# Fitting a nanobody to citrate lyase subunit gamma

A glycine in a surface loop of citrate lyase subunit gamma offers a binder nothing but backbone to hold. The nanobody studied here sits over this loop and the neighbouring helices.

Target sequence: MIEAGTHEKGDVFVSIEEGKREVIVKSKLERLYGDAIRETVEEVTRGIEAKIVVEDLGALDWVLRARLEAAIRKYGGEKI

Starting nanobody: EVQLVESGGGLVQAGGSLRLSCVASGIIIDGYPLAWYRQPPGNERDWVATIIGKKIKYADSVKGRFTVSRDNAKNTLYLQMNSLEPEDTATYYCWDIWNHIWGQGTLVTVSS

Predicted starting complex, target first:
């Protein structure tokens, strides 16, 4: 399992696990921003055919994108 | 200013082979996350294969028949397609996973 980010307020925790592509978004602001977060995750992770879990604790868009990028780099074998 | 240019498509008989090329500019392809997709006539783009670092994953429909490789000196991603079937007929696209850039596509037609 590949992980990036934290479970702290204003952050997002991203995990990537081998398997069929599945995008799971868990956001404390699900009703307000869940669709927007899900759209961003689908866009950023297109081509990553794995199980992707995003646990959002109020992250701004640029934080979300940064954590997704970090997770994808680790998934590809980059040591951070 | 990232650009991906696919080539190598054409008409081939069922059971034949083709090698597609995706020449990249504006990125260094070594280790770079890229994917192949294809769009059959009248359908959506379907995932074919992904290469990221040393990982290579294939769609079930192409496993054992298609092979992805890189030539870092030529900054080029390849898709070797063997044992082609009429169902493989599509426009094939290279996808830049980081920058979200598509190439223009190259048409592969497999006749029975």
């Amino acid at each position: 399992m590949i992980e990036a980010g934290t479970h702290e307020k204003g952050d997002v925790f991203v995990s990537i696990e081998e398997g069929k592509r599945e995008v799971i978004v868990k956001s404390k602001l699900e009703r307000l921003y869940g669709d927007a977060i899900r759209e961003t995750v689908e866009e950023v992770t297109r081509g990553i055919e794995a199980k992707i879990v995003v646990e959002d604790l109020g992250a701004l868009d640029w934080v979300l994108r940064a954590r997704l990028e970090a997770a994808i780099r680790k998934y590809g074998g980059e040591k951070i | 200013e990232v650009q991906l240019v696919e080539s190598g498509g054409g008409l081939v008989q069922a059971g034949g082979s083709l090698r597609l090329s995706c020449v990249a500019s504006g990125i260094i392809i070594d280790g770079y996350p890229l994917a192949w997709y294809r769009q059959p006539p009248g359908n959506e783009r379907d995932w074919v294969a992904t290469i990221i670092g040393k990982k290579i994953k294939y769609a079930d429909s192409v496993k054992g028949r298609f092979t992805v490789s890189r030539d870092n000196a030529k900054n080029t991603l390849y898709l070797q397609m063997n044992s082609l079937e009429p169902e493989d007929t599509a426009t094939y696209y290279c996808w830049d996973i980081w920058n979200h850039i598509w190439g223009q596509g190259t048409l592969v037609t497999v006749s029975s």

Every structure and every effect on binding described here is a computer prediction, not a measurement. Residues are numbered sequentially along each chain, not by an antibody convention. Each candidate makes one swap in the parent sequence, meaning the best nanobody so far.

## 1. Ile28Thr

Q: The nanobody's Ile28, in CDR1, makes no lasting contact with the target. What does a smaller, polar threonine do here?

A: The candidate is expected to bind about as well as the parent sequence, and the swap is not kept. Thr28 also has no lasting contact, which probably explains the indifference.

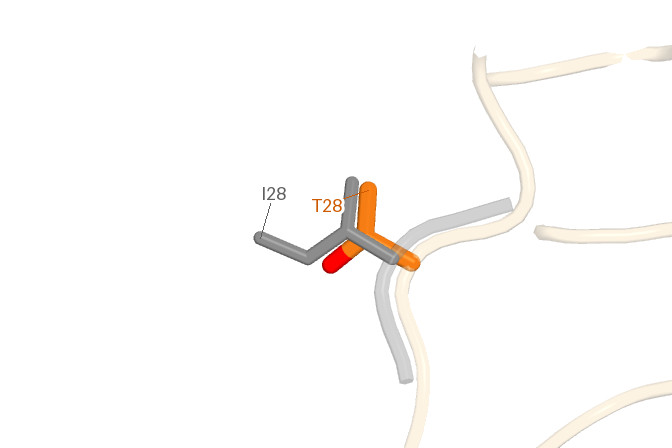
Ile28Thr, with the old side chain gray and the new one orange; target residues, blue in close-ups, are too distant to appear. Dashes in these pictures mark polar contacts in a single prediction; only those that persist from model to model count as bonds in the text.

## 2. Trp98Leu

Q: Trp98 in CDR3 rests against Glu69, Ile72 and Arg73 on a target helix. What happens when leucine replaces this large aromatic residue?

A: This candidate is expected to be a stronger binder and becomes the parent sequence. Leu98 keeps Ile72 and Arg73 but lets go of Glu69. Elsewhere, the nanobody's Lys57 gains a hydrogen bond to target Tyr75, while its His100 loses contact with target Glu43. Leucine may cover the helix's nonpolar surface with less crowding.

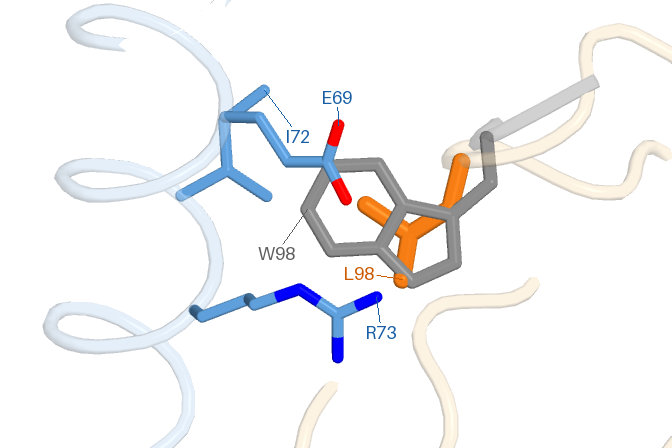
Trp98Leu beside target Glu69, Ile72 and Arg73.

## 3. Gly53Lys

Q: Gly53 in CDR2 only grazes the target's Gly76. How does a long, positively charged lysine fare?

A: A weaker binder is expected, so glycine stays. Lys53 forms a salt bridge with target Glu18 and lies against Tyr75 and Gly76, but the nanobody shifts. Despite some new packing elsewhere, its Tyr37 and Thr50 lose their hydrogen bonds to the backbone of target Gly47. Those losses probably outweigh the salt bridge.

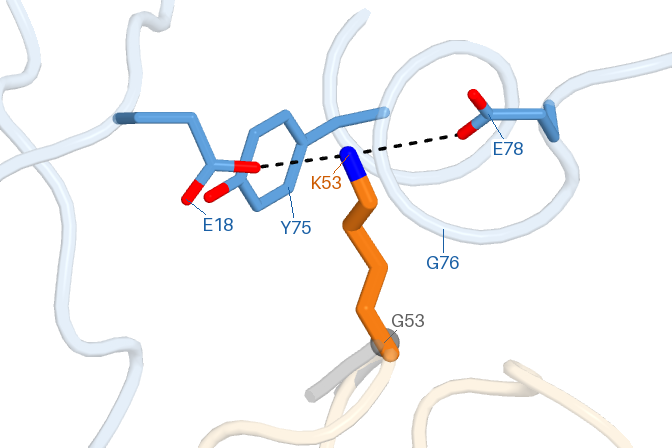
Gly53Lys near target Glu18, Tyr75 and Gly76, with the old binder overlaid on the new pose.

## 4. Ile97Val

Q: Ile97 in CDR3 sits against Gly47 and Ile48 of the target loop. Valine is similarly branched but one carbon shorter. What follows from the swap?

A: The candidate is expected to be a much weaker binder and is set aside. Val97 still touches Ile48 but no longer Gly47. The shorter side chain may leave a gap, although so small a contact change hardly explains so large a drop.

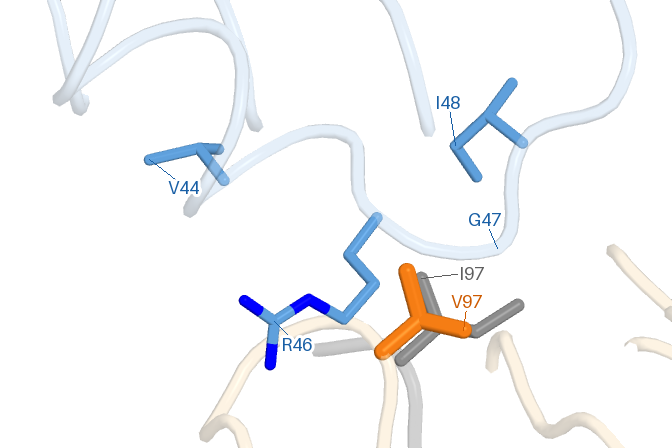
Ile97Val with target Val44, Arg46, Gly47 and Ile48.

## 5. Ile97Tyr

Q: What if the same Ile97, lying on target Gly47 and Ile48, becomes a larger, aromatic tyrosine?

A: Predicted binding is much weaker, and isoleucine remains. Tyr97 touches target Arg46 and Ile48 and hydrogen-bonds to the Arg46 backbone. Other packing appears, but the nanobody's Trp95 loses its own hold on Arg46, and its Lys57 loses the bond to target Tyr75. The ring seems to gain its contacts at a neighbour's expense.

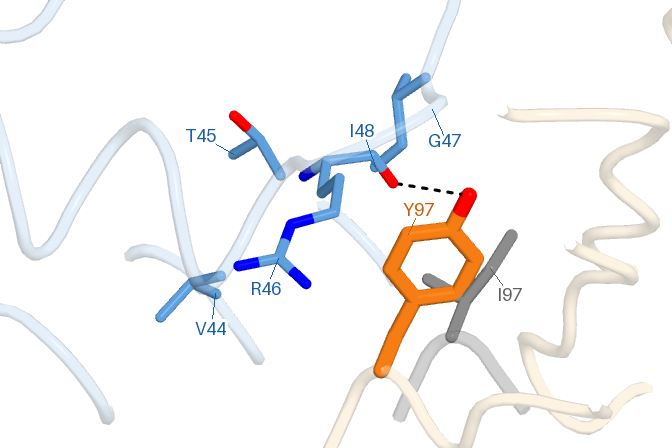
Ile97Tyr along the target stretch from Val44 to Ile48.

## 6. His100Arg

Q: In the parent sequence, His100 of CDR3 leans on the target's Val44. What does a longer, positively charged arginine bring?

A: The result is expected to be a stronger binder, and Arg100 is carried forward with Leu98. Arginine lies against target Glu43 and forms a salt bridge with it. It also comes near the positive charge of target Arg65, but the attraction apparently outweighs that repulsion.

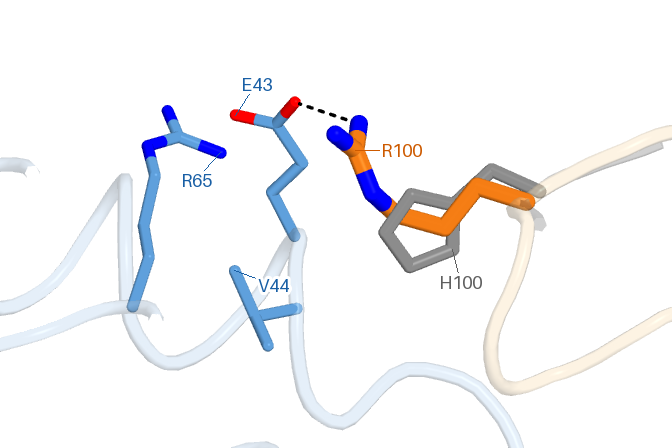
His100Arg beside target Glu43, Val44 and Arg65.

## 7. Leu98Asn

Q: The nanobody's Leu98 covers target Ile72 and Arg73. How does asparagine, similar in size but polar, compare?

A: It is expected to make a much weaker binder, so the parent sequence stands. Asn98 only brushes Ile72. An amide is probably a poor partner for isoleucine and the hydrocarbon stem of arginine.

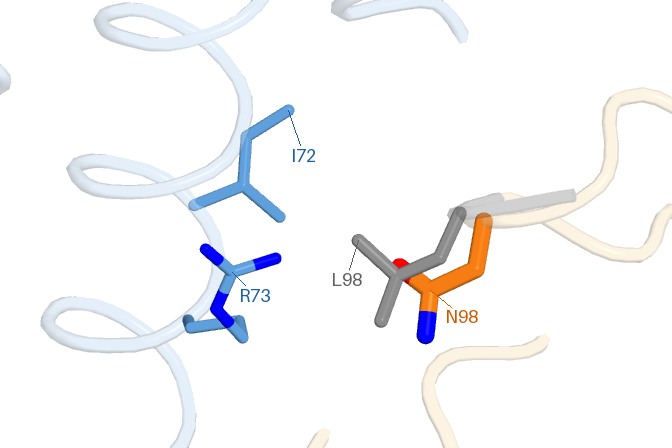
Leu98Asn facing target Ile72 and Arg73.

## 8. Thr50His

Q: Thr50 in CDR2 hydrogen-bonds to the backbone of target Gly47. What happens with a histidine ring in its place?

A: A stronger binder is expected, and His50 joins the parent sequence. It lies against target Ile48 and Glu49 and hydrogen-bonds to the Glu49 backbone, while the nanobody's framework Trp47 now touches and hydrogen-bonds to target Gly47. The nanobody's Ile52 trades target Ile72 and Gly76 for Ile48, and its Lys57 loses a salt bridge to target Glu18. A closer fit to the loop plausibly more than repays these losses.

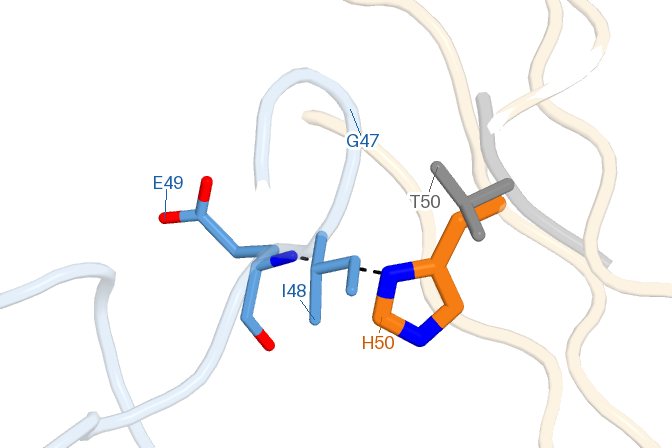
Thr50His with target Gly47, Ile48 and Glu49.

## 9. Ile52Tyr

Q: Ile52 in CDR2 now touches both Ile48 in the target loop and Tyr75 on the helix. What does tyrosine do in this spot?

A: This candidate is expected to be a much weaker binder and is dropped. The nanobody cannot be placed reliably, so no new contacts can be assigned. The ring may be too bulky for the space between loop and helix.

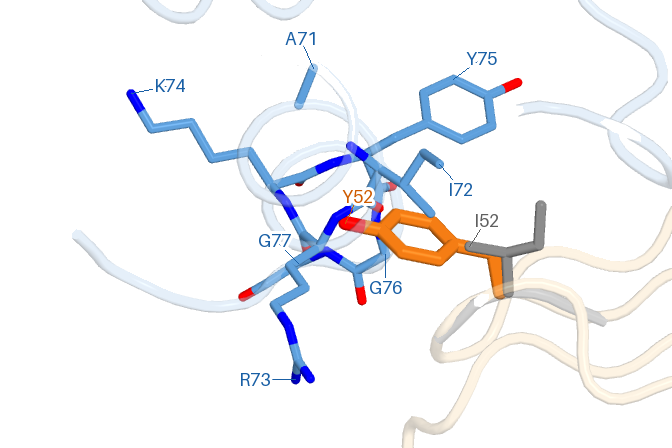
Ile52Tyr overlaid on the parent's pose, near target Ile72, Tyr75, Gly76 and their neighbours.

## 10. Lys55Thr

Q: Lys55 in CDR2 lies along target Glu18 and Tyr75 and hydrogen-bonds to the Tyr75 backbone. How does a short, uncharged threonine fare?

A: Binding is predicted to be much weaker, and lysine is retained. Thr55 touches Tyr75 but loses the hydrogen bond and the contact with Glu18. A new bond from the nanobody's Lys57 to the backbone of target Glu49 does not compensate. Lysine's reach, and perhaps its charge, appears to matter.

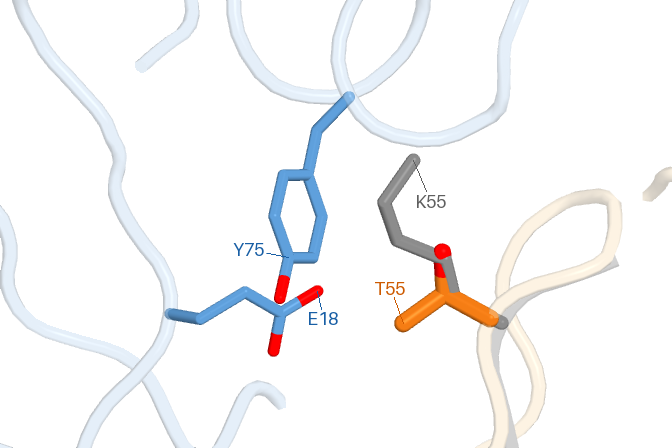
Lys55Thr beside target Glu18 and Tyr75.

## 11. Ile52Pro

Q: Suppose the nanobody's Ile52, in contact with target Ile48 and Tyr75, becomes a compact proline. What is the effect?

A: The expectation is a much weaker binder, leaving the parent sequence unchanged. No dependable binding arrangement emerges. Proline has less reach and restricts the backbone, so it may both lose packing and distort CDR2.

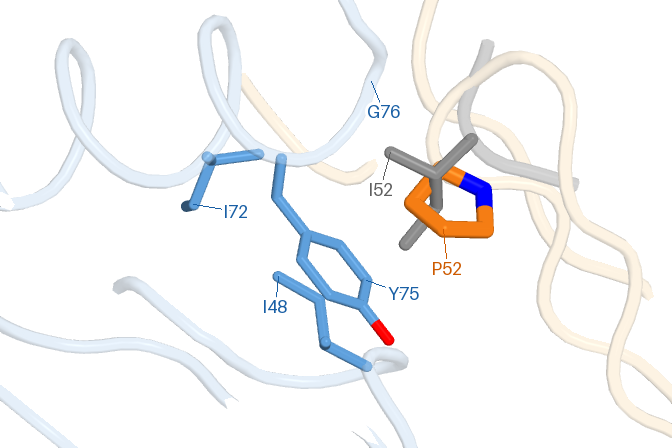
Ile52Pro overlaid on the parent's pose, with target Ile48, Ile72, Tyr75 and Gly76.

## 12. Arg100Pro

Q: The nanobody's Arg100 pairs with target Glu43, close to Arg65. What does proline do here?

A: Proline is expected to give a much weaker binder and is not adopted. Pro100 has no persistent contact with the target. Losing the salt bridge probably costs more than is gained by removing the repulsion from Arg65, and the ring may also strain CDR3.

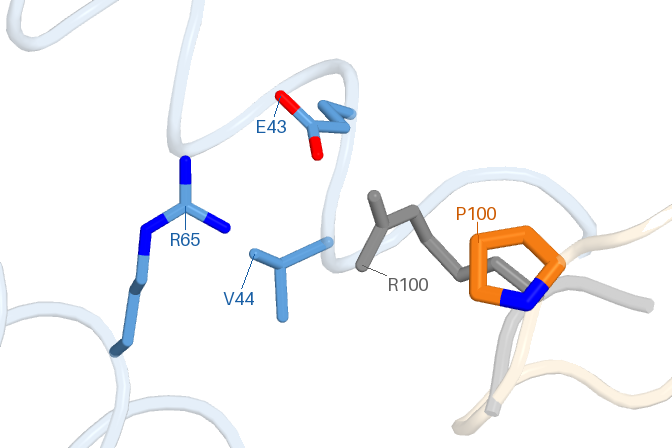
Arg100Pro near target Glu43, Val44 and Arg65.

## 13. Ile97Phe

Q: In the current parent sequence, Ile97 rests on target Ile48. How does phenylalanine, also hydrophobic but broad and flat, compare?

A: A much weaker binder is expected, so Ile97 stays. The modelled placement is too uncertain to yield contacts. Together with the tyrosine result, this suggests that an aromatic ring fits poorly here, with or without a hydroxyl.

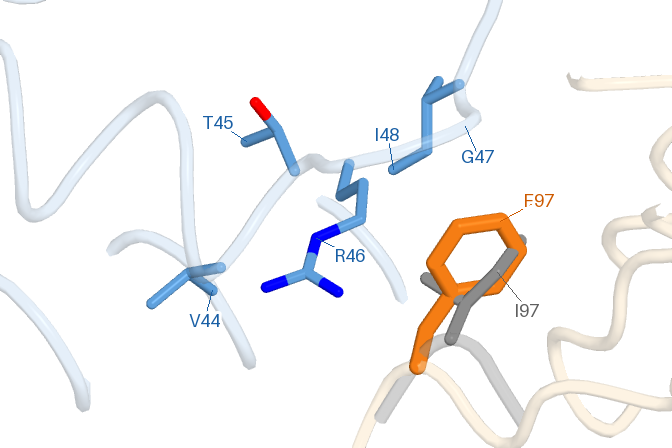
Ile97Phe along the target stretch from Val44 to Ile48.

## 14. Ile97Ala

Q: What happens if the nanobody's Ile97, touching target Ile48, becomes alanine?

A: The candidate is expected to be a much weaker binder and is discarded. Ala97 merely skims target Val44, Arg46 and Ile48. Contacts also rearrange in CDR2, where Lys55 gains a salt bridge to target Glu18 but loses its bond to the Tyr75 backbone. With smaller and larger residues both faring badly, position 97 seems to depend on isoleucine's particular shape.

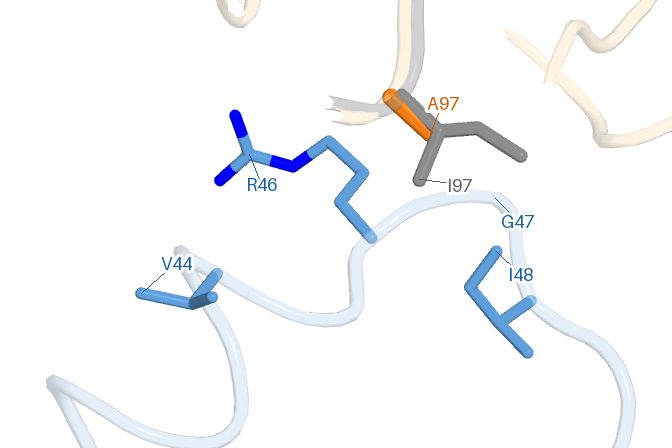
Ile97Ala with target Val44, Arg46, Gly47 and Ile48.

## 15. Ile52Asp

Q: The nanobody's Ile52 lies against target Ile48 and Tyr75. What does a negatively charged aspartate do there?

A: Predicted binding becomes much weaker, and isoleucine is kept. There is no trustworthy placement to inspect, but burying a carboxylate against hydrophobic side chains is generally costly. The tyrosine, proline and aspartate results together suggest a need for a medium-sized, branched, nonpolar residue.

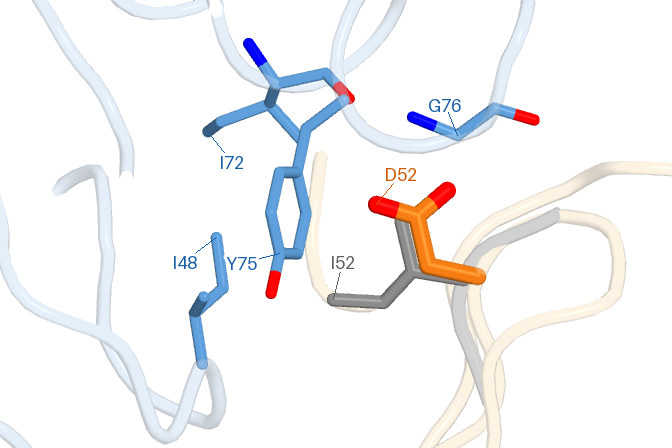
Ile52Asp overlaid on the parent's pose, with target Ile48, Ile72, Tyr75 and Gly76.

## 16. Arg100Gly

Q: Arg100 in CDR3 makes a salt bridge with target Glu43 and sits near Arg65. How does a flexible glycine fare?

A: This one is expected to be a weaker binder, so arginine remains. Gly100, like proline, keeps no regular contact with the target, which supports a role for the salt bridge. The penalty is smaller than proline's, perhaps because glycine lets the backbone keep its shape.

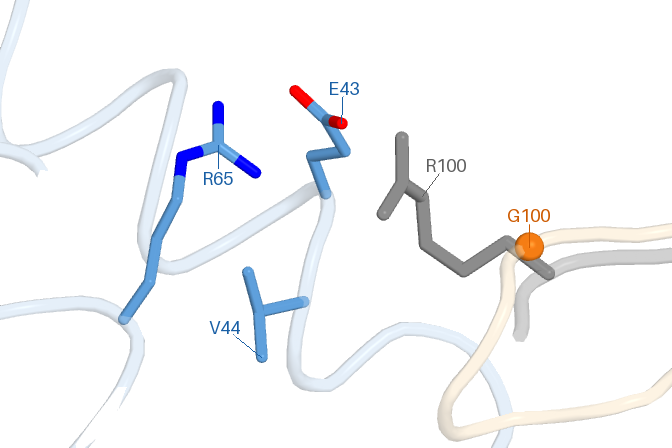
Arg100Gly near target Glu43, Val44 and Arg65.

## 17. Leu98Asn

Q: The nanobody's Leu98 still covers target Ile72 and Arg73. What does asparagine do now that the parent sequence contains His50?

A: Again a much weaker binder is expected, and Leu98 stays. This time the nanobody docks differently, with Asn98 touching target Ile48 and Glu49 and hydrogen-bonding to the backbone of Gly47 and Glu49. These bonds belong to another arrangement and apparently cannot replace the nonpolar contact with the helix.

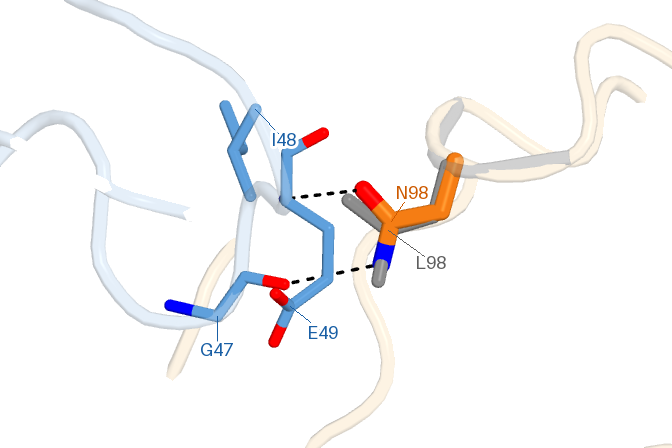
Leu98Asn with target Gly47, Ile48 and Glu49, the old binder overlaid on the new pose.

## What this target wants from a binder

The best design carries Thr50His/Trp98Leu/His100Arg. It is expected to be a much stronger binder than the starting nanobody, and its interface is predicted with confidence.

Final sequence: EVQLVESGGGLVQAGGSLRLSCVASGIIIDGYPLAWYRQPPGNERDWVAHIIGKKIKYADSVKGRFTVSRDNAKNTLYLQMNSLEPEDTATYYCWDILNRIWGQGTLVTVSS

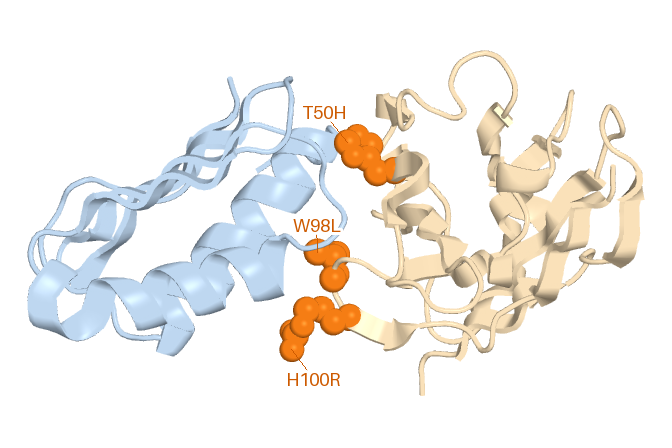
The whole final complex, with the target pale blue, the binder pale orange and the side chains that differ from the start as orange spheres.

The predictions favor a binder that grips the backbone of the target loop from Arg46 to Glu49 using rings that can both pack and hydrogen-bond. The nanobody's Trp95 holds target Arg46, its Tyr37 and Trp47 hold Gly47, and its His50 holds Glu49. Of these positions, only 50 was varied, so the others' roles are inferred from contacts.

Beside them, the predictions favor branched, nonpolar side chains: isoleucine at binder positions 52 and 97 against target Ile48, and leucine at 98 against target Ile72 and Arg73. Long, positive side chains suit the edges, with the binder's Lys55 reaching target Glu18 and Tyr75 and its Arg100 pairing with target Glu43.

The predictions argue against shrinking or enlarging Ile97, putting tyrosine, proline or aspartate at 52, placing a polar amide at 98, or shortening Lys55 or Arg100. They also disfavor lysine at 53, whose new salt bridge comes with the loss of hydrogen bonds to the target's Gly47.